Q: A leucine sits just ahead of the double-glycine tail of the target, a MoaD/ThiS family protein. What does an antibody Fv meet around it? These are the starting sequences.

Target: MKIELRLFASLTRYLPEAGASAFSNTVEVEEGITVEALMDRLGIPREQPKIIFVNGRHAQPTHILQEGDRLGIFPPLAGG

Starting Fv: VH: QITLKESGPTLVKPTQTLTLTCTFSGFEDDGFAGLDSWIRQPPGKALEWLASIIDERHKSYNPSLKSRLTVTKDTSKNQVVLTMTNMDPVDTATYYCARLQESRFQYWGQGTLVTVSS VL: DIQMTQSPSSLSTSVGDRVTITCRASQDIYDDLAWYQQKPGKAPKLLIYDATSLQSGVASRFSGSGSGTDFTFTISSLQPEDVATYFCQQLYESPWTFGQGTKLEIK

This is the structural model for those sequences.
Amino acid sequence: MKIELRLFASLTRYLPEAGASAFSNTVEVEEGITVEALMDRLGIPREQPKIIFVNGRHAQPTHILQEGDRLGIFPPLAGG
Amino acid sequence: QITLKESGPTLVKPTQTLTLTCTFSGFEDDGFAGLDSWIRQPPGKALEWLASIIDERHKSYNPSLKSRLTVTKDTSKNQVVLTMTNMDPVDTATYYCARLQESRFQYWGQGTLVTVSS
Amino acid sequence: DIQMTQSPSSLSTSVGDRVTITCRASQDIYDDLAWYQQKPGKAPKLLIYDATSLQSGVASRFSGSGSGTDFTFTISSLQPEDVATYFCQQLYESPWTFGQGTKLEIK
């Protein structure tokens, strides 16, 4: 299945290079994958704090991704 | 084509509270959360980041100004609002709103000059 | 806070010359650095992101290099329309900090 991925600020170093287009970061994944399983595949450390949004709403690492989901991941905001 | 526009007073007296509104237009909901920021520039000086917001649970402030700043976001109005208390003449600057796109501030408002003087 | 020290603070050179501006971070920021152009009365315009990547629609005479703490911005052949102030900015961690700027003029 295909999802749209956006990583923000310092997390952009974990973006896959292959398959990215000028207009989207489309990622092909197996059905039933969780956000945390995808982050493991990208090499994002589990212990690193993150802020996860799916389709613009806050989500947990255990969220099961669906076809066409829009996954956005931010590092923690300092000074808050 | 996303555009951002700052609005609010252009003249403020010392000790007053400044409220600035950033309005997004031409924005189509792409289904992603966004990180929006306020950045100021005193005349002839460097840009200074003030605050950022993703939503009401996720905000950050410049530590040197944190006690004076509040940022809020109303997605139903496509607005981000900055409040800055106890204004002083040294706070005279052009105030910008900007949106972080991945690893870069790609979208900027045109800026609004705020003068703090009696 | 990560300090960004930019050099030189001003530069006057001729059309067609190669321009080099440097930016140093007070700590390792990997490649999380952007370069902006700003003309009087205008908002900053993004030129380079991730230290070396050219923003869409930006002329190929602009380039960036470096990683870690030392970064370089280059204009390969200065054009009249390139008269502006240039800033670096780190995006590794907040507070997002900017260099003080380099004012570029034509002799």

A: That leucine is target L77, and the site also takes in target strands bearing F8, F53 and F74 and a helix bearing S10, T12 and R13. HC and LC mark the antibody's heavy and light chains, each numbered sequentially rather than by an antibody scheme. The structures are models, so every effect on binding is predicted, not measured.

Q: The starting design is the template, meaning the best so far. What does HC I54L do in the first round?

A: HC I54, in CDR-H2, lies against target F53, F74 and L77. Leucine ranks worse, and the variant has no reliable pose to inspect. Since both residues are hydrophobic, the patch may prefer isoleucine's shape.

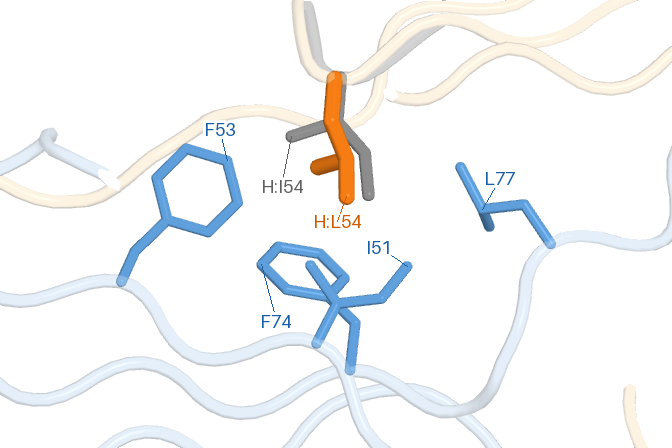
HC I54L is shown with the old side chain in gray, the new in orange, and target I51, F53, F74 and L77 in blue. Throughout, dashed lines are the polar contacts of just the one model drawn; a bond that most other predictions lack is treated as absent in the text.

Q: What about HC H58N in the same loop?

A: The antibody's histidine rests on target I51 and the target's own H58. Predicted affinity is about unchanged, so the template stays. Asparagine keeps the contact with target I51 and hydrogen-bonds to target H58, apparently an even trade.

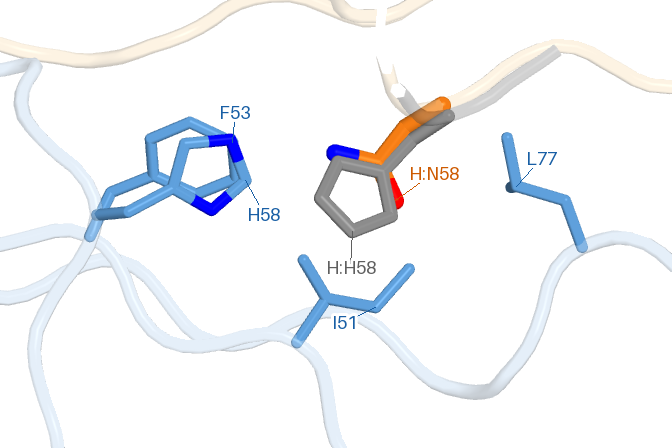
HC H58N is shown with target I51, F53, H58 and L77.

Q: How do HC S60M and HC S103Y fare together?

A: HC S60 touches target L77, while HC S103, in CDR-H3, touches target T12. The pair ranks far worse and yields no dependable pose. Larger side chains could crowd either position, but neither substitution can be blamed alone.

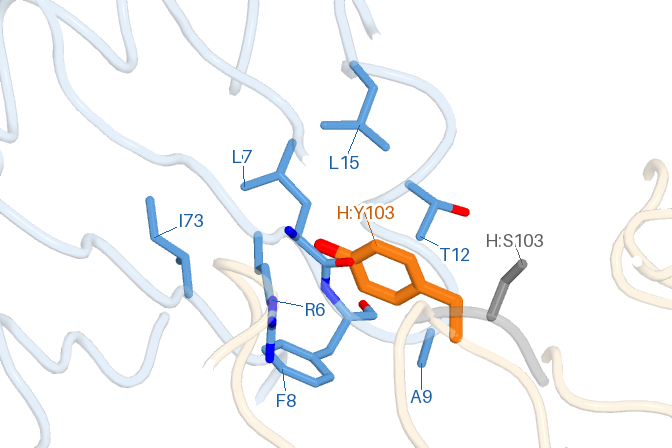
HC S103Y is laid onto the template's pose, near target F8, A9, T12 and L15.

Q: And HC L100V with HC E102G, both in CDR-H3?

A: HC L100 packs against target F8, and HC E102 shares a backbone hydrogen bond with target A9. Predicted affinity increases greatly, and both substitutions enter the template.

Valine only grazes target F8, while glycine preserves the backbone bond. HC Q101 now meets target F23, LC L91 meets target A9, and LC D32 trades its salt bridge to target R13 for a hydrogen bond to target T12, which HC S103 leaves. Smaller side chains may let the loop settle more comfortably, though their separate contributions are unknown.

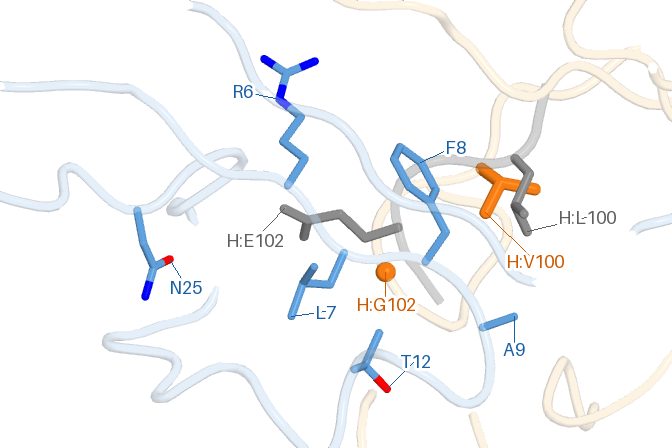
HC L100V and E102G are shown with target residues including F8, A9 and T12.

Q: What happens with LC D50G?

A: This CDR-L2 aspartate has no lasting contact with the target. The variant ranks about the same and is not kept. Glycine makes no lasting contact either, and LC L91 parts from target A9 at no evident cost.

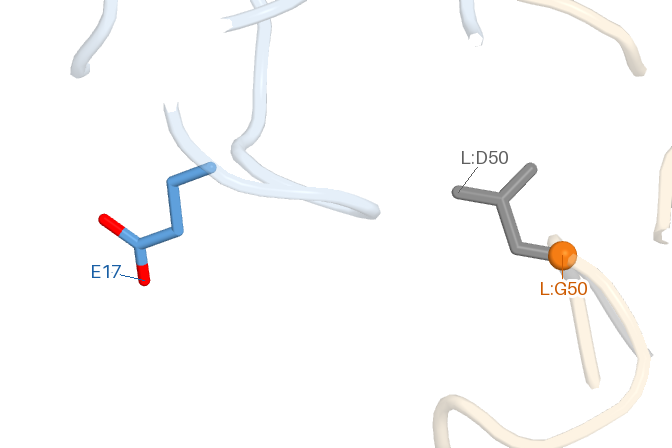
LC D50G is shown with target E17.

Q: What does HC G31E do in CDR-H1?

A: HC G31 hydrogen-bonds to target G56, backbone to backbone. Glutamate is computed to be unfavorable. It retains that bond and adds packing with target N55 and R70, but neighboring HC D30 loses its salt bridge to target R6 and its backbone hydrogen bond to target R70. A side chain here seems to disturb more than it contributes.

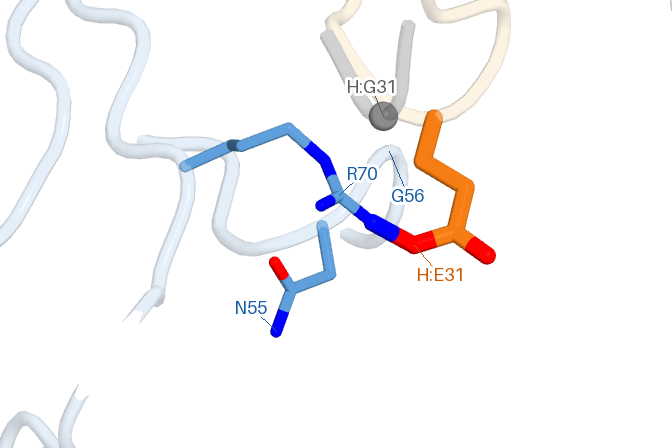
HC G31E is shown with target N55, G56 and R70.

Q: How about reversing a charge with LC E93K?

A: LC E93, in CDR-L3, does not consistently reach the target. Predicted affinity holds level, and glutamate stays. Lysine is likewise unengaged, although LC D32 switches from target T12 back to its salt bridge with target R13.

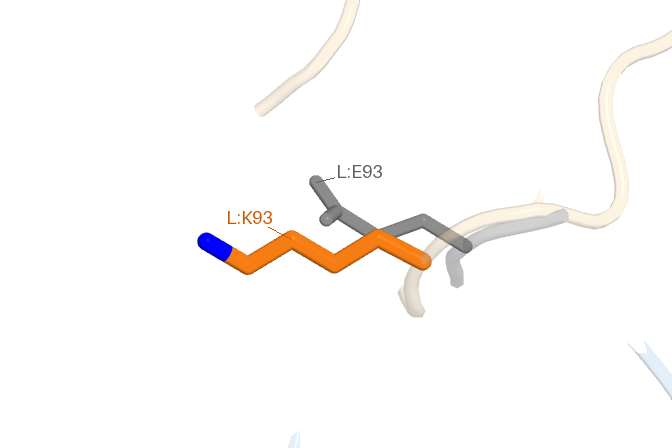
LC E93K is shown with no target residue close enough to draw.

Q: What if HC G31Y accompanies HC I54L?

A: The glycine bonds to the backbone of target G56, and the isoleucine covers target F53, F74 and L77. This combination ranks far worse. Tyrosine keeps the backbone bond and leans on target R70, while leucine reaches the same patch plus target I51. However, HC D30 loses its bond to target R70, HC A33 leaves target F74, and LC L91 leaves target A9, though LC D32 regains target R13. Both substitutions may hurt, given the earlier rounds at these positions.

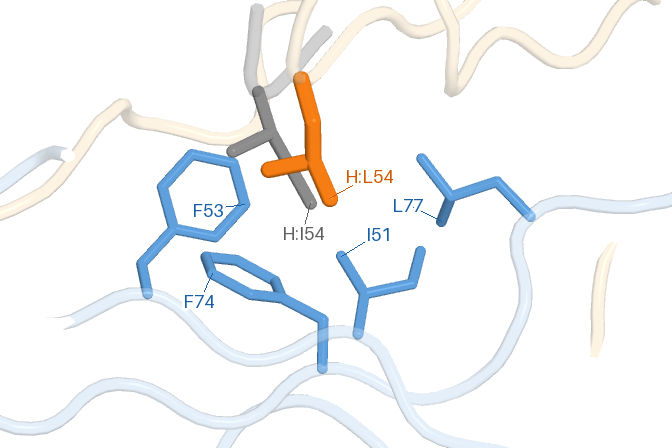
HC I54L is shown with target I51, F53, F74 and L77.

Q: What comes of HC K59M?

A: This CDR-H2 lysine just brushes target L77. The ranking hardly moves, leaving the template as it is. Methionine is equally peripheral, so its hydrophobicity probably goes unused, and HC L35 loses contact with target L77.

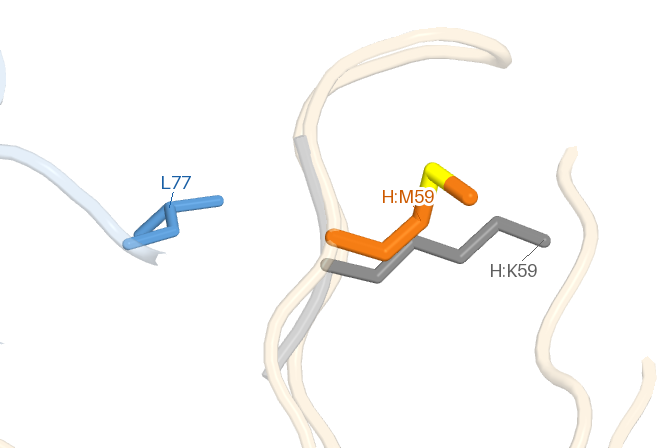
HC K59M is shown with target L77.

Q: And HC G34T?

A: HC G34, in CDR-H1, makes no stable target contact. Threonine ranks better and joins the template. It only skims target F74, while LC D32 gains packing with target S10 and exchanges its bond to target T12 for the salt bridge to target R13. So light a direct touch explains little, but threonine may steady the loop by restricting its backbone.

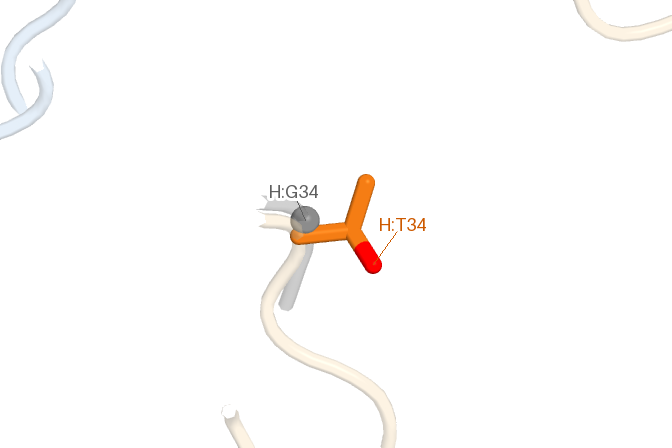
HC G34T is shown with no target residue close enough to draw.

Q: What does the round with HC S60D show?

A: In this template, HC S60 touches target L77 and hydrogen-bonds to its backbone. Aspartate is computed to be roughly neutral and is not adopted. It packs against target L77 and A78, with the hydrogen bond moving to the latter's backbone, and LC Y49 loses target A22. One way of holding the tail appears to replace another.

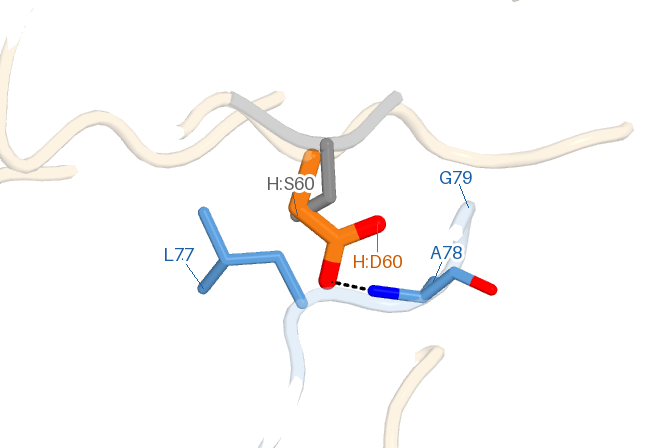
HC S60D is shown with target L77, A78 and G79.

Q: How does HC S103L with LC Y49L compare?

A: HC S103 now sits against target A9 and T12, and the framework residue LC Y49 against target A22. Predicted affinity decreases sharply. HC L103 reaches target L15 and bonds backbone to backbone with target F23, while LC L49 has no steady partner.

Other contacts form, including HC F105 with target F23, but HC G102 loses its backbone bond to target A9, HC Q101 leaves target F23, and HC S60 loses its bond to target L77. This suggests that CDR-H3 shifts into a poorer arrangement, although neither substitution is isolated.

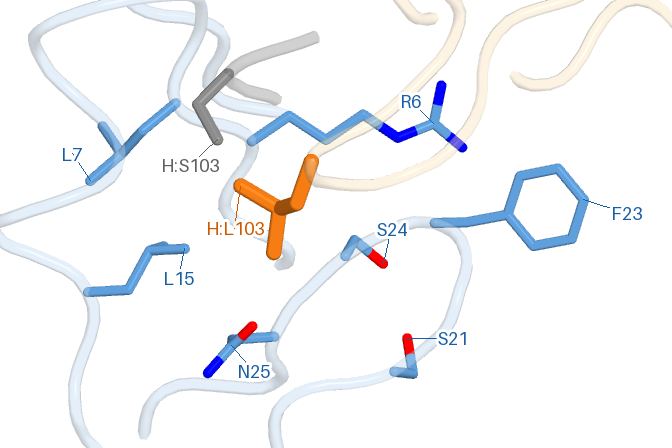
HC S103L is shown with the old binder laid onto the new pose, near target L15, S21 and F23.

Q: What about removing a ring with LC Y92G?

A: This CDR-L3 tyrosine lies against target S10. The variant ranks level with the template, which keeps tyrosine. Glycine scarcely reaches that serine, suggesting the ring's packing adds little.

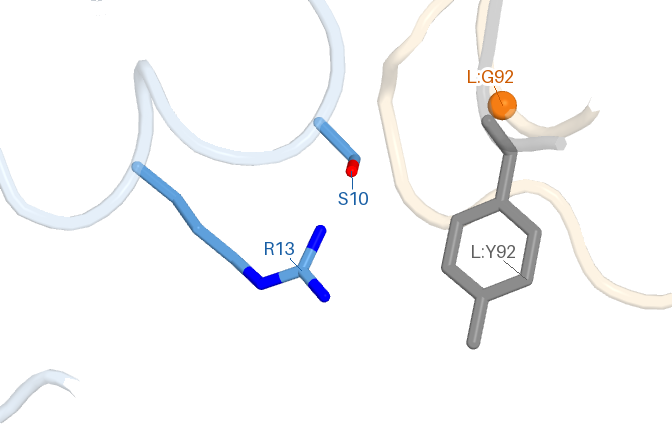
LC Y92G is shown with target S10 and R13.

Q: And removing a hydroxyl with LC Y30F?

A: LC Y30, in CDR-L1, rests against target R13. Predicted affinity stays about the same, and so does the template. Phenylalanine makes the same contact, so the hydroxyl looks dispensable.

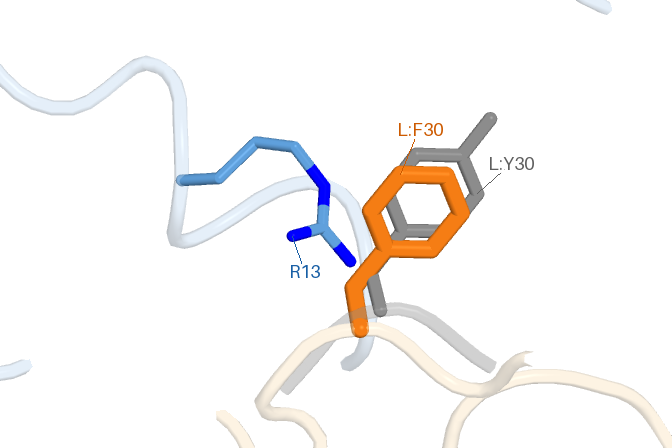
LC Y30F is shown with target R13.

Q: What happens when LC Y30W is paired with HC K59M?

A: The tyrosine packs against target R13, and the lysine grazes target L77. Together the substitutions are computed to be about neutral, and neither is kept. Tryptophan still meets target R13, while methionine brushes target L77 and A78. The arginine seems content with any of the aromatic rings tried.

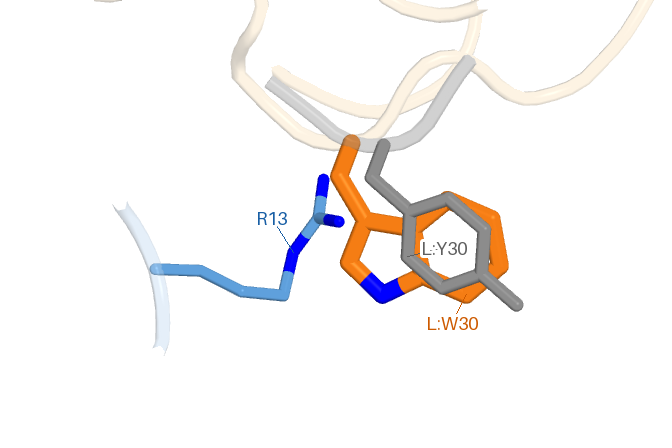
LC Y30W is shown with target R13.

Q: How does HC D55V turn out?

A: This CDR-H2 aspartate lies against target F53. Valine ranks worse. It touches the same ring, but HC S60 loses its hydrogen bond to the backbone of target L77. Although a hydrophobic residue looks natural beside phenylalanine, aspartate may better support the loop's shape.

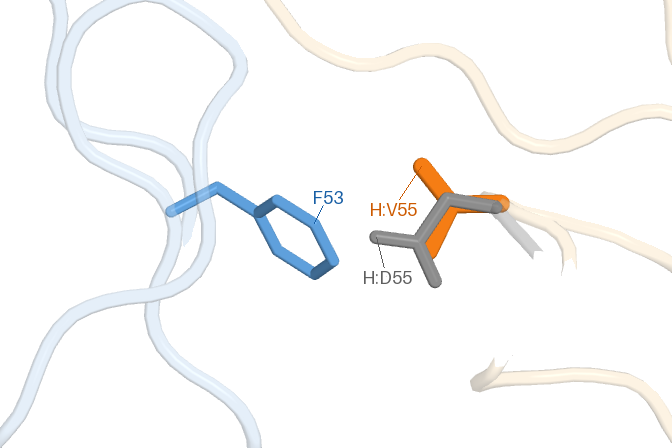
HC D55V is shown with target F53.

Q: What about HC S60G?

A: The serine packs against target L77 and bonds to its backbone. With glycine, predicted affinity increases, and the substitution is carried forward.

Glycine only lightly touches the target's tail, from L77 to G80. Around it, HC W49 gains packing with target A78, HC S52 with target L77, and HC Y61 forms a backbone-to-backbone bond with target A78. Packing is lost between HC S103 and target A9, and between LC Y92 and target S10. Removing the side chain probably lets the tail lie closer, which neither serine nor aspartate allows.

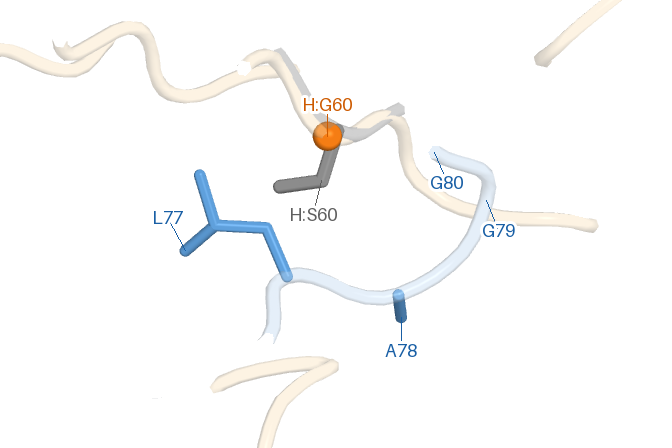
HC S60G is shown with target L77, A78, G79 and G80.

Q: And HC L35M together with HC R104H?

A: HC L35 contacts target F74 and L77, while HC R104 skims target S21 and F23. The pair is computed to be unfavorable. Methionine retains only target F74, histidine has no steady contact, and LC P95 leaves target A78. A looser hold on the tail could be responsible, but the two effects cannot be separated.

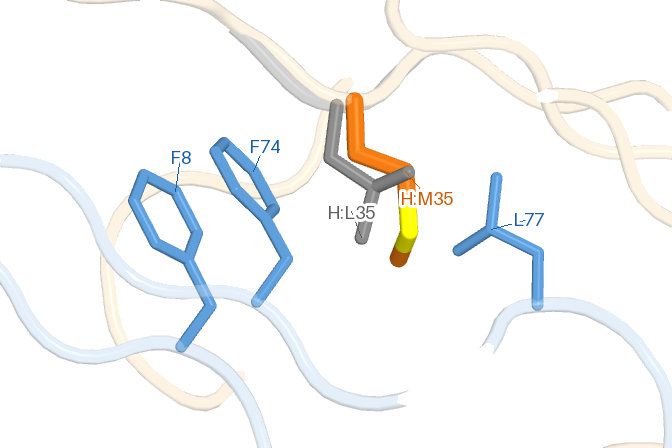
HC L35M is shown with target F8, F74 and L77.

Q: Which design ranks best overall?

A: It carries HC G34T, S60G, L100V and E102G, with LC unchanged. It ranks far better than the start, and its interface is modeled with confidence.

Its sequence is: VH: QITLKESGPTLVKPTQTLTLTCTFSGFEDDGFATLDSWIRQPPGKALEWLASIIDERHKGYNPSLKSRLTVTKDTSKNQVVLTMTNMDPVDTATYYCARVQGSRFQYWGQGTLVTVSS VL: DIQMTQSPSSLSTSVGDRVTITCRASQDIYDDLAWYQQKPGKAPKLLIYDATSLQSGVASRFSGSGSGTDFTFTISSLQPEDVATYFCQQLYESPWTFGQGTKLEIK

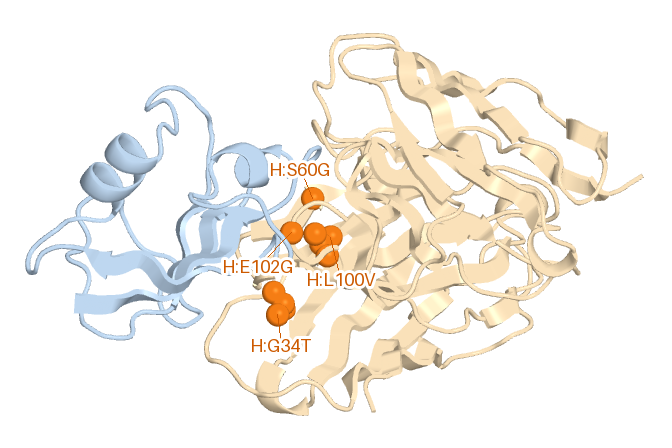
The whole complex is shown with the target in pale blue, the binder in pale orange, and side chains that differ from the start as orange spheres.

Q: So what does this target want from a binder?

A: The predictions favor hydrophobic cover for target F53, F74 and L77, supplied by HC A33, L35 and I54, with isoleucine preferred over leucine at HC 54. In the best model, acidic residues meet the target's arginines: HC D30 pairs with target R6, and LC D31 and D32 with target R13, beside an aromatic ring at LC 30. HC F32 lies across target E4, R6, R70 and L71.

They also favor room for backbones to meet. Glycine suits HC 31 opposite target G56, and HC 60, where the neighboring HC Y61 bonds to target A78. Valine at HC 100 with glycine at HC 102 suits target F8 and A9, and threonine is preferred to glycine at HC 34 despite little direct contact.

The substitutions tried at HC 58 and 59 and at LC 30, 50, 92 and 93 make little predicted difference. What the predictions disfavor is a large side chain at HC 31, valine in place of HC D55 and, on evidence from paired substitutions only, bulk at HC 103 or HC L35M combined with R104H.